The starting design was a nanobody directed at a YkgJ family cysteine cluster protein from Bacillota, and it sat on a surface made mostly of loops. Every structure and binding outcome described here was computed, not measured.

Target sequence: MGDLPCKGCKGLCCGPVPISERELRHIKKHIKKMPAKRRDSLKNQQRFLGTCIFFDEANDCCGIHPVRPAICRAFGHHQNLVCFRKPEAASAKTYYPDEKAVGTLSIDFTWKDFG

Starting nanobody, numbered sequentially rather than by an antibody scheme: QVQLVESGGALVQPGGSLRLSCAASGFTENIGLTRWYRQAPGKEREWVAAISSRGGRTTYEDSVKGRFTISRDDARNTVYLQMNSLKPEDTAVYYCAAWELGYVGGSYRINYDLHWGQGTQVTVSS

In silico complex, binder last:
């Protein structure tokens, strides 16, 4: 997918998102392998209410980019998931989830669940 | 069918007050997690304030803390932004946005739509 203009955005689109059990397991595995200093830097950031617990405010990026949930990978490229900083990146396609969600990241699953 | 309509923007003098409204219709449940943003001419859209689904948590951008108050009225399905001690720097189009999140039949059903209103203009000028 094309790059979205995330530098300077402060995670305006990085909010609570649904995740499947498979995605939850992948995120847990990724966090386990993350250096402790890196985990602590993400965990201890003060965030605006509703911003994803993994958003990296220091670098204006997803702190778990390699294992992003499907909706985050699709964001900005579908007519129902438009990035307002680059609305022309959205196609006419509508994003539909492929997998049943087991909960909402940043609401049902927080840093307490990832160690 | 989901709609957010902002209202209450006006021209006011510095030190004045305004109350913005974000009225929601078409949501399956009451308006959920809601945020106010603003965008001044030539600038990026920025956070202003946020309120949780049940109103138990609020957060404010540092530059508006102590001057702005976000609140909700679930009976009217409306979120408010009370703006006091307005400054010329508060001049912007103000937008509300809301997440619609819900569960049906004991399973997670999550609406992923981040819904935006059309914006309401606030101008603070002497």
């Amino acid at each position: 997918m094309g790059d979205l203009p995330c530098k300077g955005c402060k995670g305006l689109c990085c909010g609570p998102v649904p995740i499947s059990e498979r995605e939850l397991r992948h995120i847990k595995k990724h966090i386990k392998k993350m250096p402790a200093k890196r985990r602590d830097s993400l965990k201890n950031q003060q965030r605006f209410l509703g911003t994803c617990i993994f958003f990296d405010e220091a670098n204006d990026c997803c702190g778990i980019h390699p294992v992003r949930p499907a909706i985050c990978r699709a964001f900005g490229h579908h007519q129902n998931l438009v990035c307002f900083r680059k609305p022309e990146a959205a196609s006419a396609k509508t994003y539909y989830p492929d997998e049943k969600a087991v909960g909402t990241l940043s609401i049902d699953f927080t840093w307490k669940d990832f160690g | 069918q989901v709609q957010l309509v902002e209202s209450g923007g006006a021209l006011v003098q510095p030190g004045g007050s305004l109350r913005l409204s974000c009225a929601a219709s078409g949501f399956t449940e009451n308006i959920g997690l809601t945020r106010w943003y603003r965008q001044a001419p030539g600038k990026e859209r920025e956070w202003v304030a946020a309120i949780s689904s049940r109103g138990g948590r609020t957060t404010y951008e540092d530059s508006v803390k102590g001057r702005f108050t976000i609140s909700r009225d679930d009976a009217r399905n409306t979120v408010y932004l009370q703006m006091n001690s307005l400054k010329p720097e508060d001049t912007a189009v103000y937008y509300c946005a809301a997440w619609e999140l819900g569960y049906v039949g004991g399973s997670y059903r999550i609406n992923y739509d981040l819904h935006w209103g059309q914006g309401t203009q606030v101008t603070v000028s002497s």

The binder's framework supplied much of the interface: Y37 and W47 lay against target L12, R45 and W116 met target F84, and E44 formed a salt bridge with target R85. CDR2 covered target F48 and L49, while L33 in CDR1 reached target P16 and L49. CDR3 stretched across target G15, P16, P18, I71 and A101.

The first variant carried D113S in CDR3, which in this model appeared to leave the binder better at binding the target. Aspartate had only grazed target N80, whereas the smaller, uncharged serine settled against it. Binder R35 and Y37 also gained hydrogen bonds to the backbone of target L12, suggesting a better fit beyond the edited site. This became the working design.

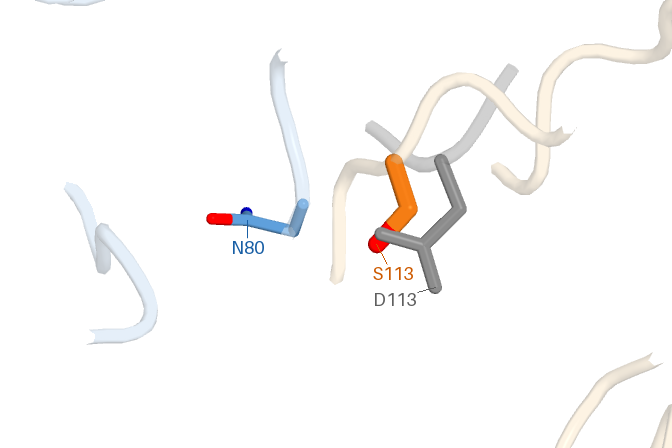
D113S beside target N80, with the old side chain in gray, the new one in orange and the target in blue. Dashes in these pictures mark polar contacts in a single prediction; the discussion ignores those that don't recur across predictions.

With L114Y, also in CDR3, the binder was expected to bind less tightly. Tyrosine kept leucine's contacts with target C13, F75 and N80 and added a hydrogen bond to the backbone of target L12. However, binder W99 and W116 both lost touch with target C13, so the larger ring may have crowded its neighbours. Leucine stayed.

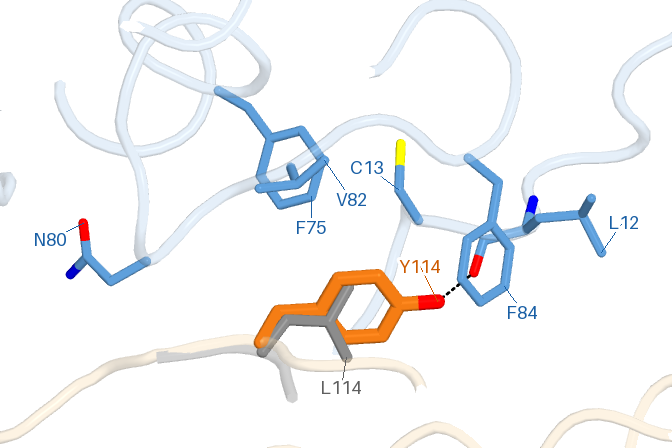
L114Y among target L12, C13, F75, N80, V82 and F84.

For Y108H in CDR3, the model's best guess was that binding was essentially unchanged. Histidine rested against target K100 just as tyrosine had, so either ring seemed able to supply that contact. The edit was not carried forward.

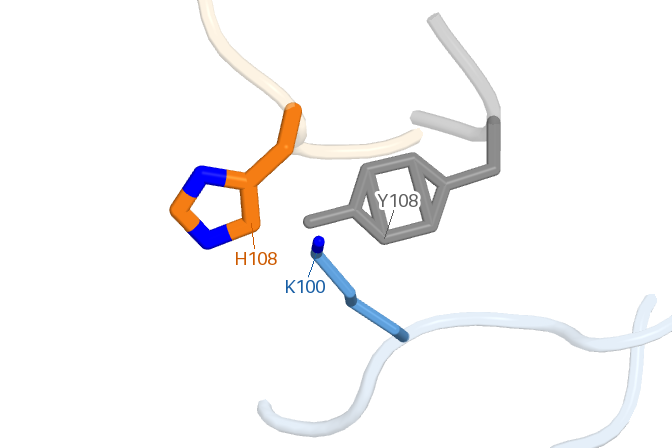
Y108H near target K100, with the old binder laid onto the new pose.

All told, the R35L variant was predicted to bind the target far more weakly. This CDR1 arginine had hydrogen-bonded to the backbone of target L12 and L49 and lain against G50. With leucine, the binder could not be placed reliably. A leucine side chain cannot donate hydrogen bonds, so the edit probably removed an anchor between target loops. Arginine was retained.

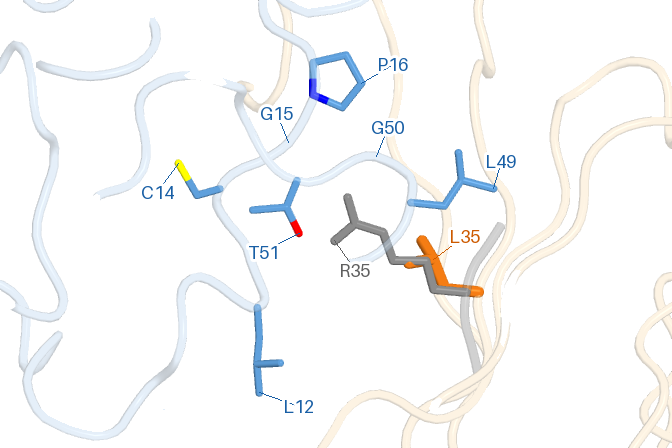
R35L laid onto the earlier design's pose, near target L12, P16, L49, G50 and T51.

The G32L variant looked, in the prediction, like a better binder than the working design. Glycine at this CDR1 position had made no lasting contact, while leucine lightly brushed target P16 and I107. Reaching that nonpolar patch plausibly helped, even though binder R45 lost its contact with target L12. The edit joined the working design.

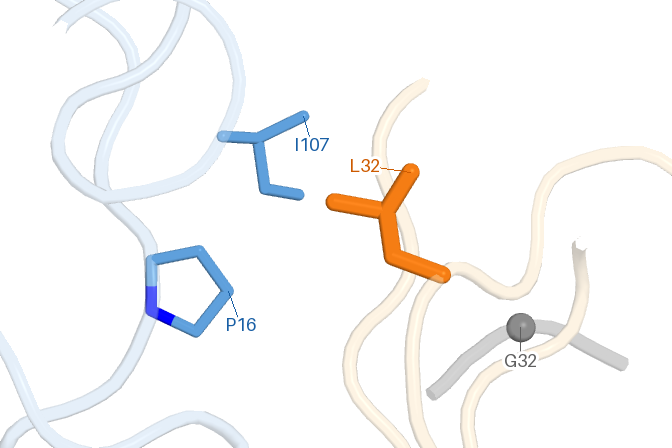
G32L beside target P16 and I107.

Under the paired CDR3 edits I110E and Y112L, computed affinity hardly moved. Glutamate only skimmed target P18, P97 and A101, where isoleucine had fitted closely. Leucine preserved tyrosine's packing with target V17, P18 and I71 but lost P16 and L81. New contacts, from binder L32 to target P16 and binder R109 to target P97, may have compensated. Neither edit was kept.

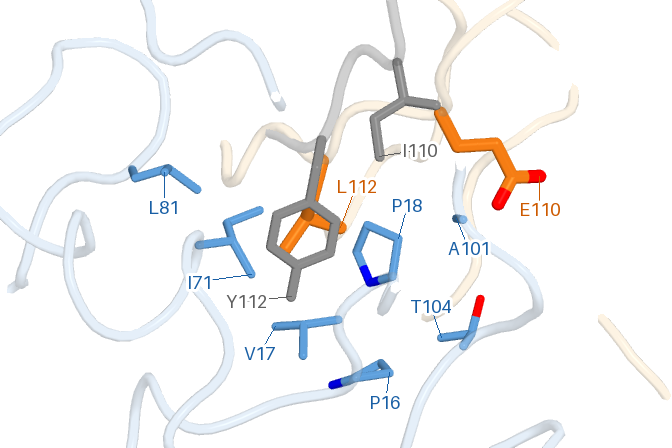
I110E and Y112L with target P16, V17, P18, I71, L81 and A101.

In this model, I51E in CDR2 together with Y108D in CDR3 appeared to improve binding. Position 51 remained at the fringe of target L49, while aspartate added a salt bridge to target K100. Elsewhere, binder R35 gained a hydrogen bond to the backbone of target F48. Pairing opposite charges is an attractive explanation, but the edits came together and neither could take sole credit. Both entered the working design.

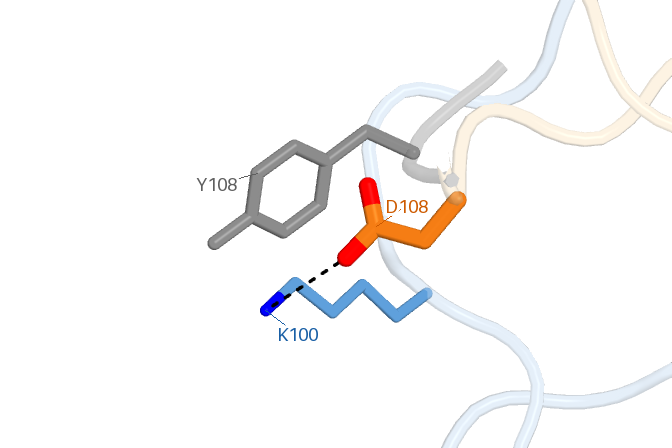
Y108D beside target K100.

With L101G in CDR3, the binder was expected to hold the target less tightly. Leucine had leaned on target P18, and glycine offered no stable contact in its place. Binder V104 and N111 also parted from target Y96. Despite some new contacts elsewhere, losing a nonpolar side chain and loosening the loop probably cost more. Leucine remained.

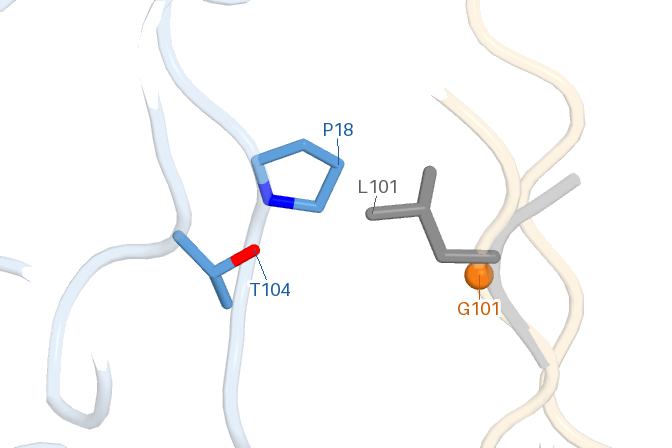
L101G near target P18 and T104.

The model's guess for R109L with I110E was that the pair weakened binding. Binder residue 109 left target Y96 and, as leucine, took over the P18, P97 and A101 patch that binder I110 had covered. Glutamate made only glancing contact with target Y96 and P97. This suggested that CDR3 had rearranged to keep a nonpolar group on the patch, though the loss could not be assigned to either edit. Both were dropped.

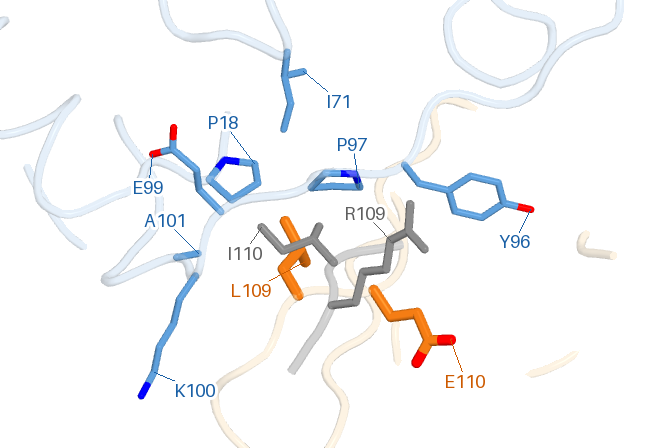
R109L and I110E with target P18, Y96, P97, K100 and A101.

Overall, the Y112K variant was predicted to bind much more weakly. Tyrosine had nestled among target P16, V17, P18, I71 and L81. Lysine kept only V17 from that group and found a hydrogen bond to the backbone of target C13. Since leucine had been tolerated here alongside I110E, the likely problem was a charge in nonpolar surroundings, more than the missing ring. Tyrosine stayed.

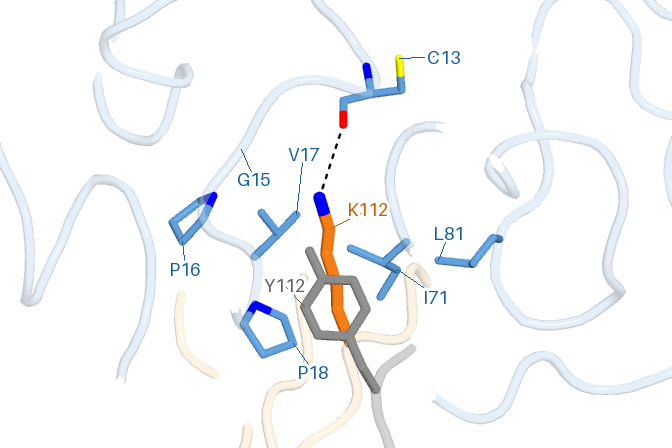
Y112K among target C13, P16, V17, P18, I71 and L81.

As modelled, the S52N variant looked like neither a better nor a worse binder than the working design. Serine and asparagine at this CDR2 position both made only faint contact with target L49, apparently leaving little to gain or lose. Serine was kept.

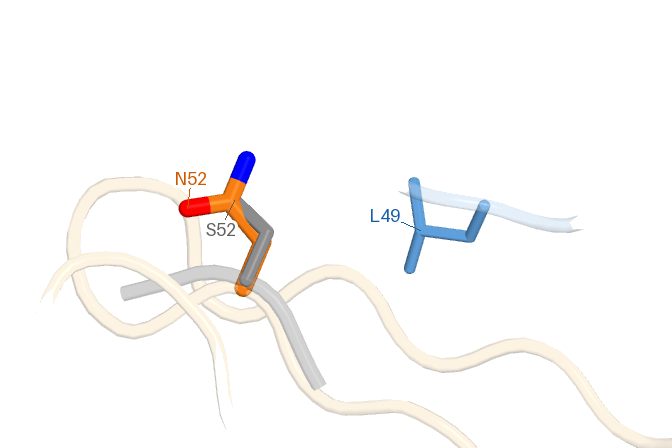
S52N beside target L49.

Under D108E, the predicted affinity stayed about level. The longer glutamate kept the negative charge but lost the salt bridge and merely grazed target K100. That argued against the bridge itself being essential to the earlier gain. The working design retained aspartate.

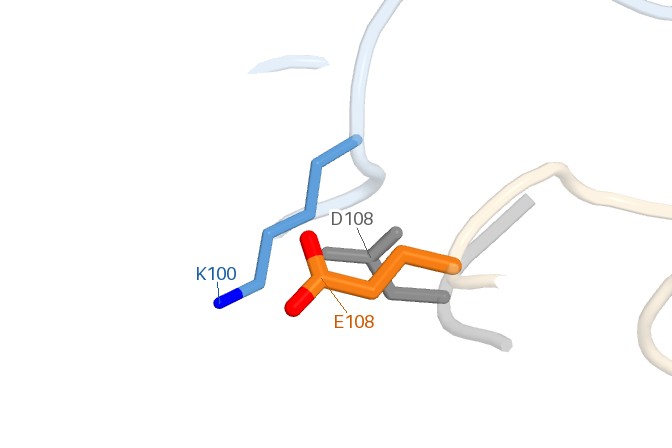
D108E beside target K100.

In this model, L32D combined with R109F appeared to leave the binder far worse at binding. Aspartate gave up leucine's contacts with target P16 and I107, and phenylalanine lay against target P18 and P97 instead of Y96. Binder R35 also lost its hydrogen bonds to the backbone of target F48 and L49. A charge beside a nonpolar patch, a shifted CDR3, or both could have been responsible. The pair was set aside.

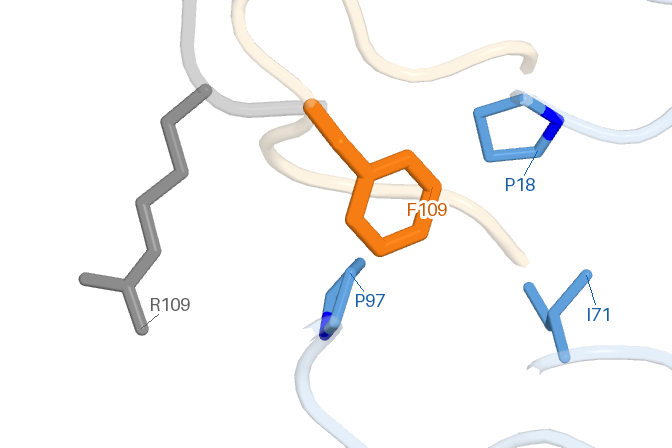
R109F near target P18, I71 and P97, with the old binder laid onto the new pose.

With E51F, the binder was expected to bind about as tightly as before. Glutamate had scarcely reached target L49, and phenylalanine made no persistent contact. Tolerance of such different side chains suggested that this position contributed little directly. Glutamate stayed.

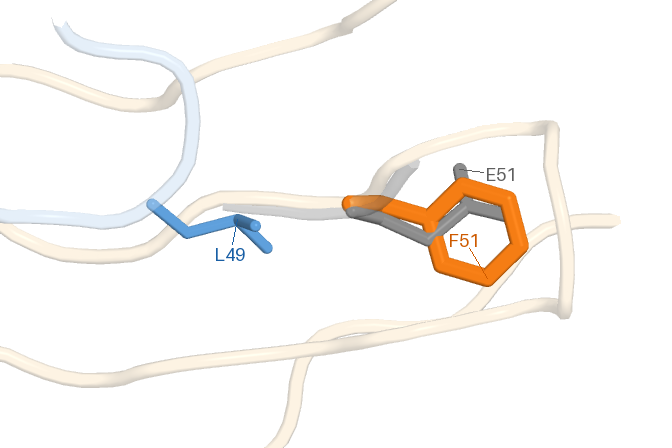
E51F near target L49.

For L33D in CDR1, the computed verdict was much weaker binding. Leucine had rested on target P16 and G50, while aspartate only brushed P16. Nearby, binder R35 lost its hydrogen bonds to the backbone of target L12, F48 and L49, bonding to G50 instead. The acid probably both spoiled nonpolar packing and diverted the arginine. The edit was not kept.

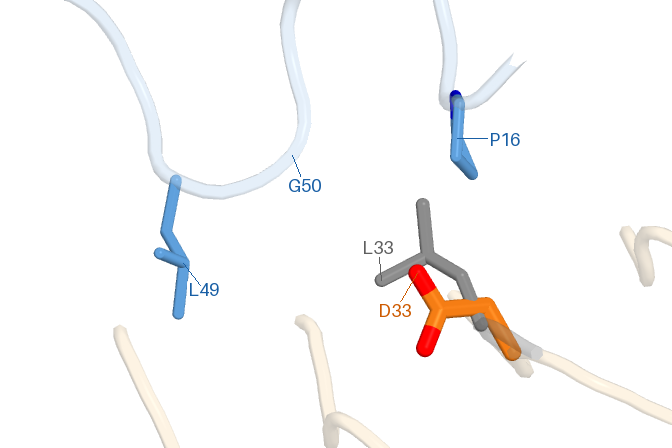
L33D with target P16, L49 and G50.

The best design overall carried G32L, I51E, Y108D and D113S. It was predicted to bind far better than the start, with moderate confidence in its modelled interface.

Final sequence: QVQLVESGGALVQPGGSLRLSCAASGFTENILLTRWYRQAPGKEREWVAAESSRGGRTTYEDSVKGRFTISRDDARNTVYLQMNSLKPEDTAVYYCAAWELGYVGGSDRINYSLHWGQGTQVTVSS

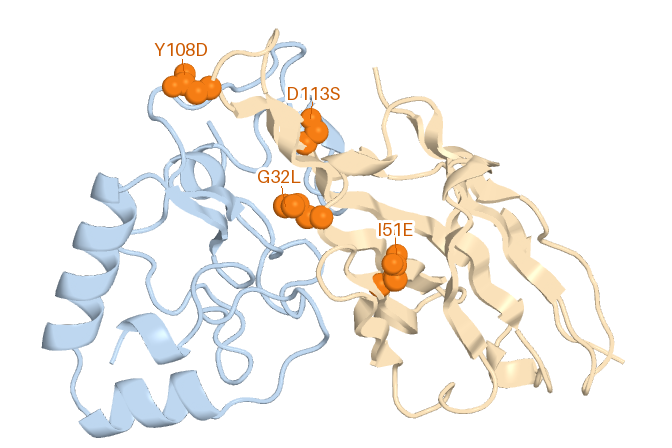
The whole final complex, with the target in pale blue, the binder in pale orange and the side chains that differ from the start as orange spheres.

For this target, the predictions favored a largely nonpolar binder surface secured by hydrogen bonds to the backbone of the target's loops. In CDR1, that meant arginine at 35, reaching target L12, F48 and L49, and leucines at 32 and 33 around target P16. In CDR3, it meant leucine at 101 against target P18, a bulky uncharged residue at 112, leucine over tyrosine at 114, and serine over aspartate at 113. Binder Y37, E44, R45, W47, W99 and W116, along with A50, R57 and T59 in CDR2, also carried the interface, though none was varied.

An acid at binder 108 was compatible with target K100, but its benefit was never isolated, and binder positions 51 and 52 tolerated the changes tried. The predictions disfavored aspartate at binder 33, lysine at 112, and removal of the R35 or L101 side chains. Aspartate at 32 and nonpolar replacements for R109 also looked best avoided, with less certainty because they appeared only in paired edits.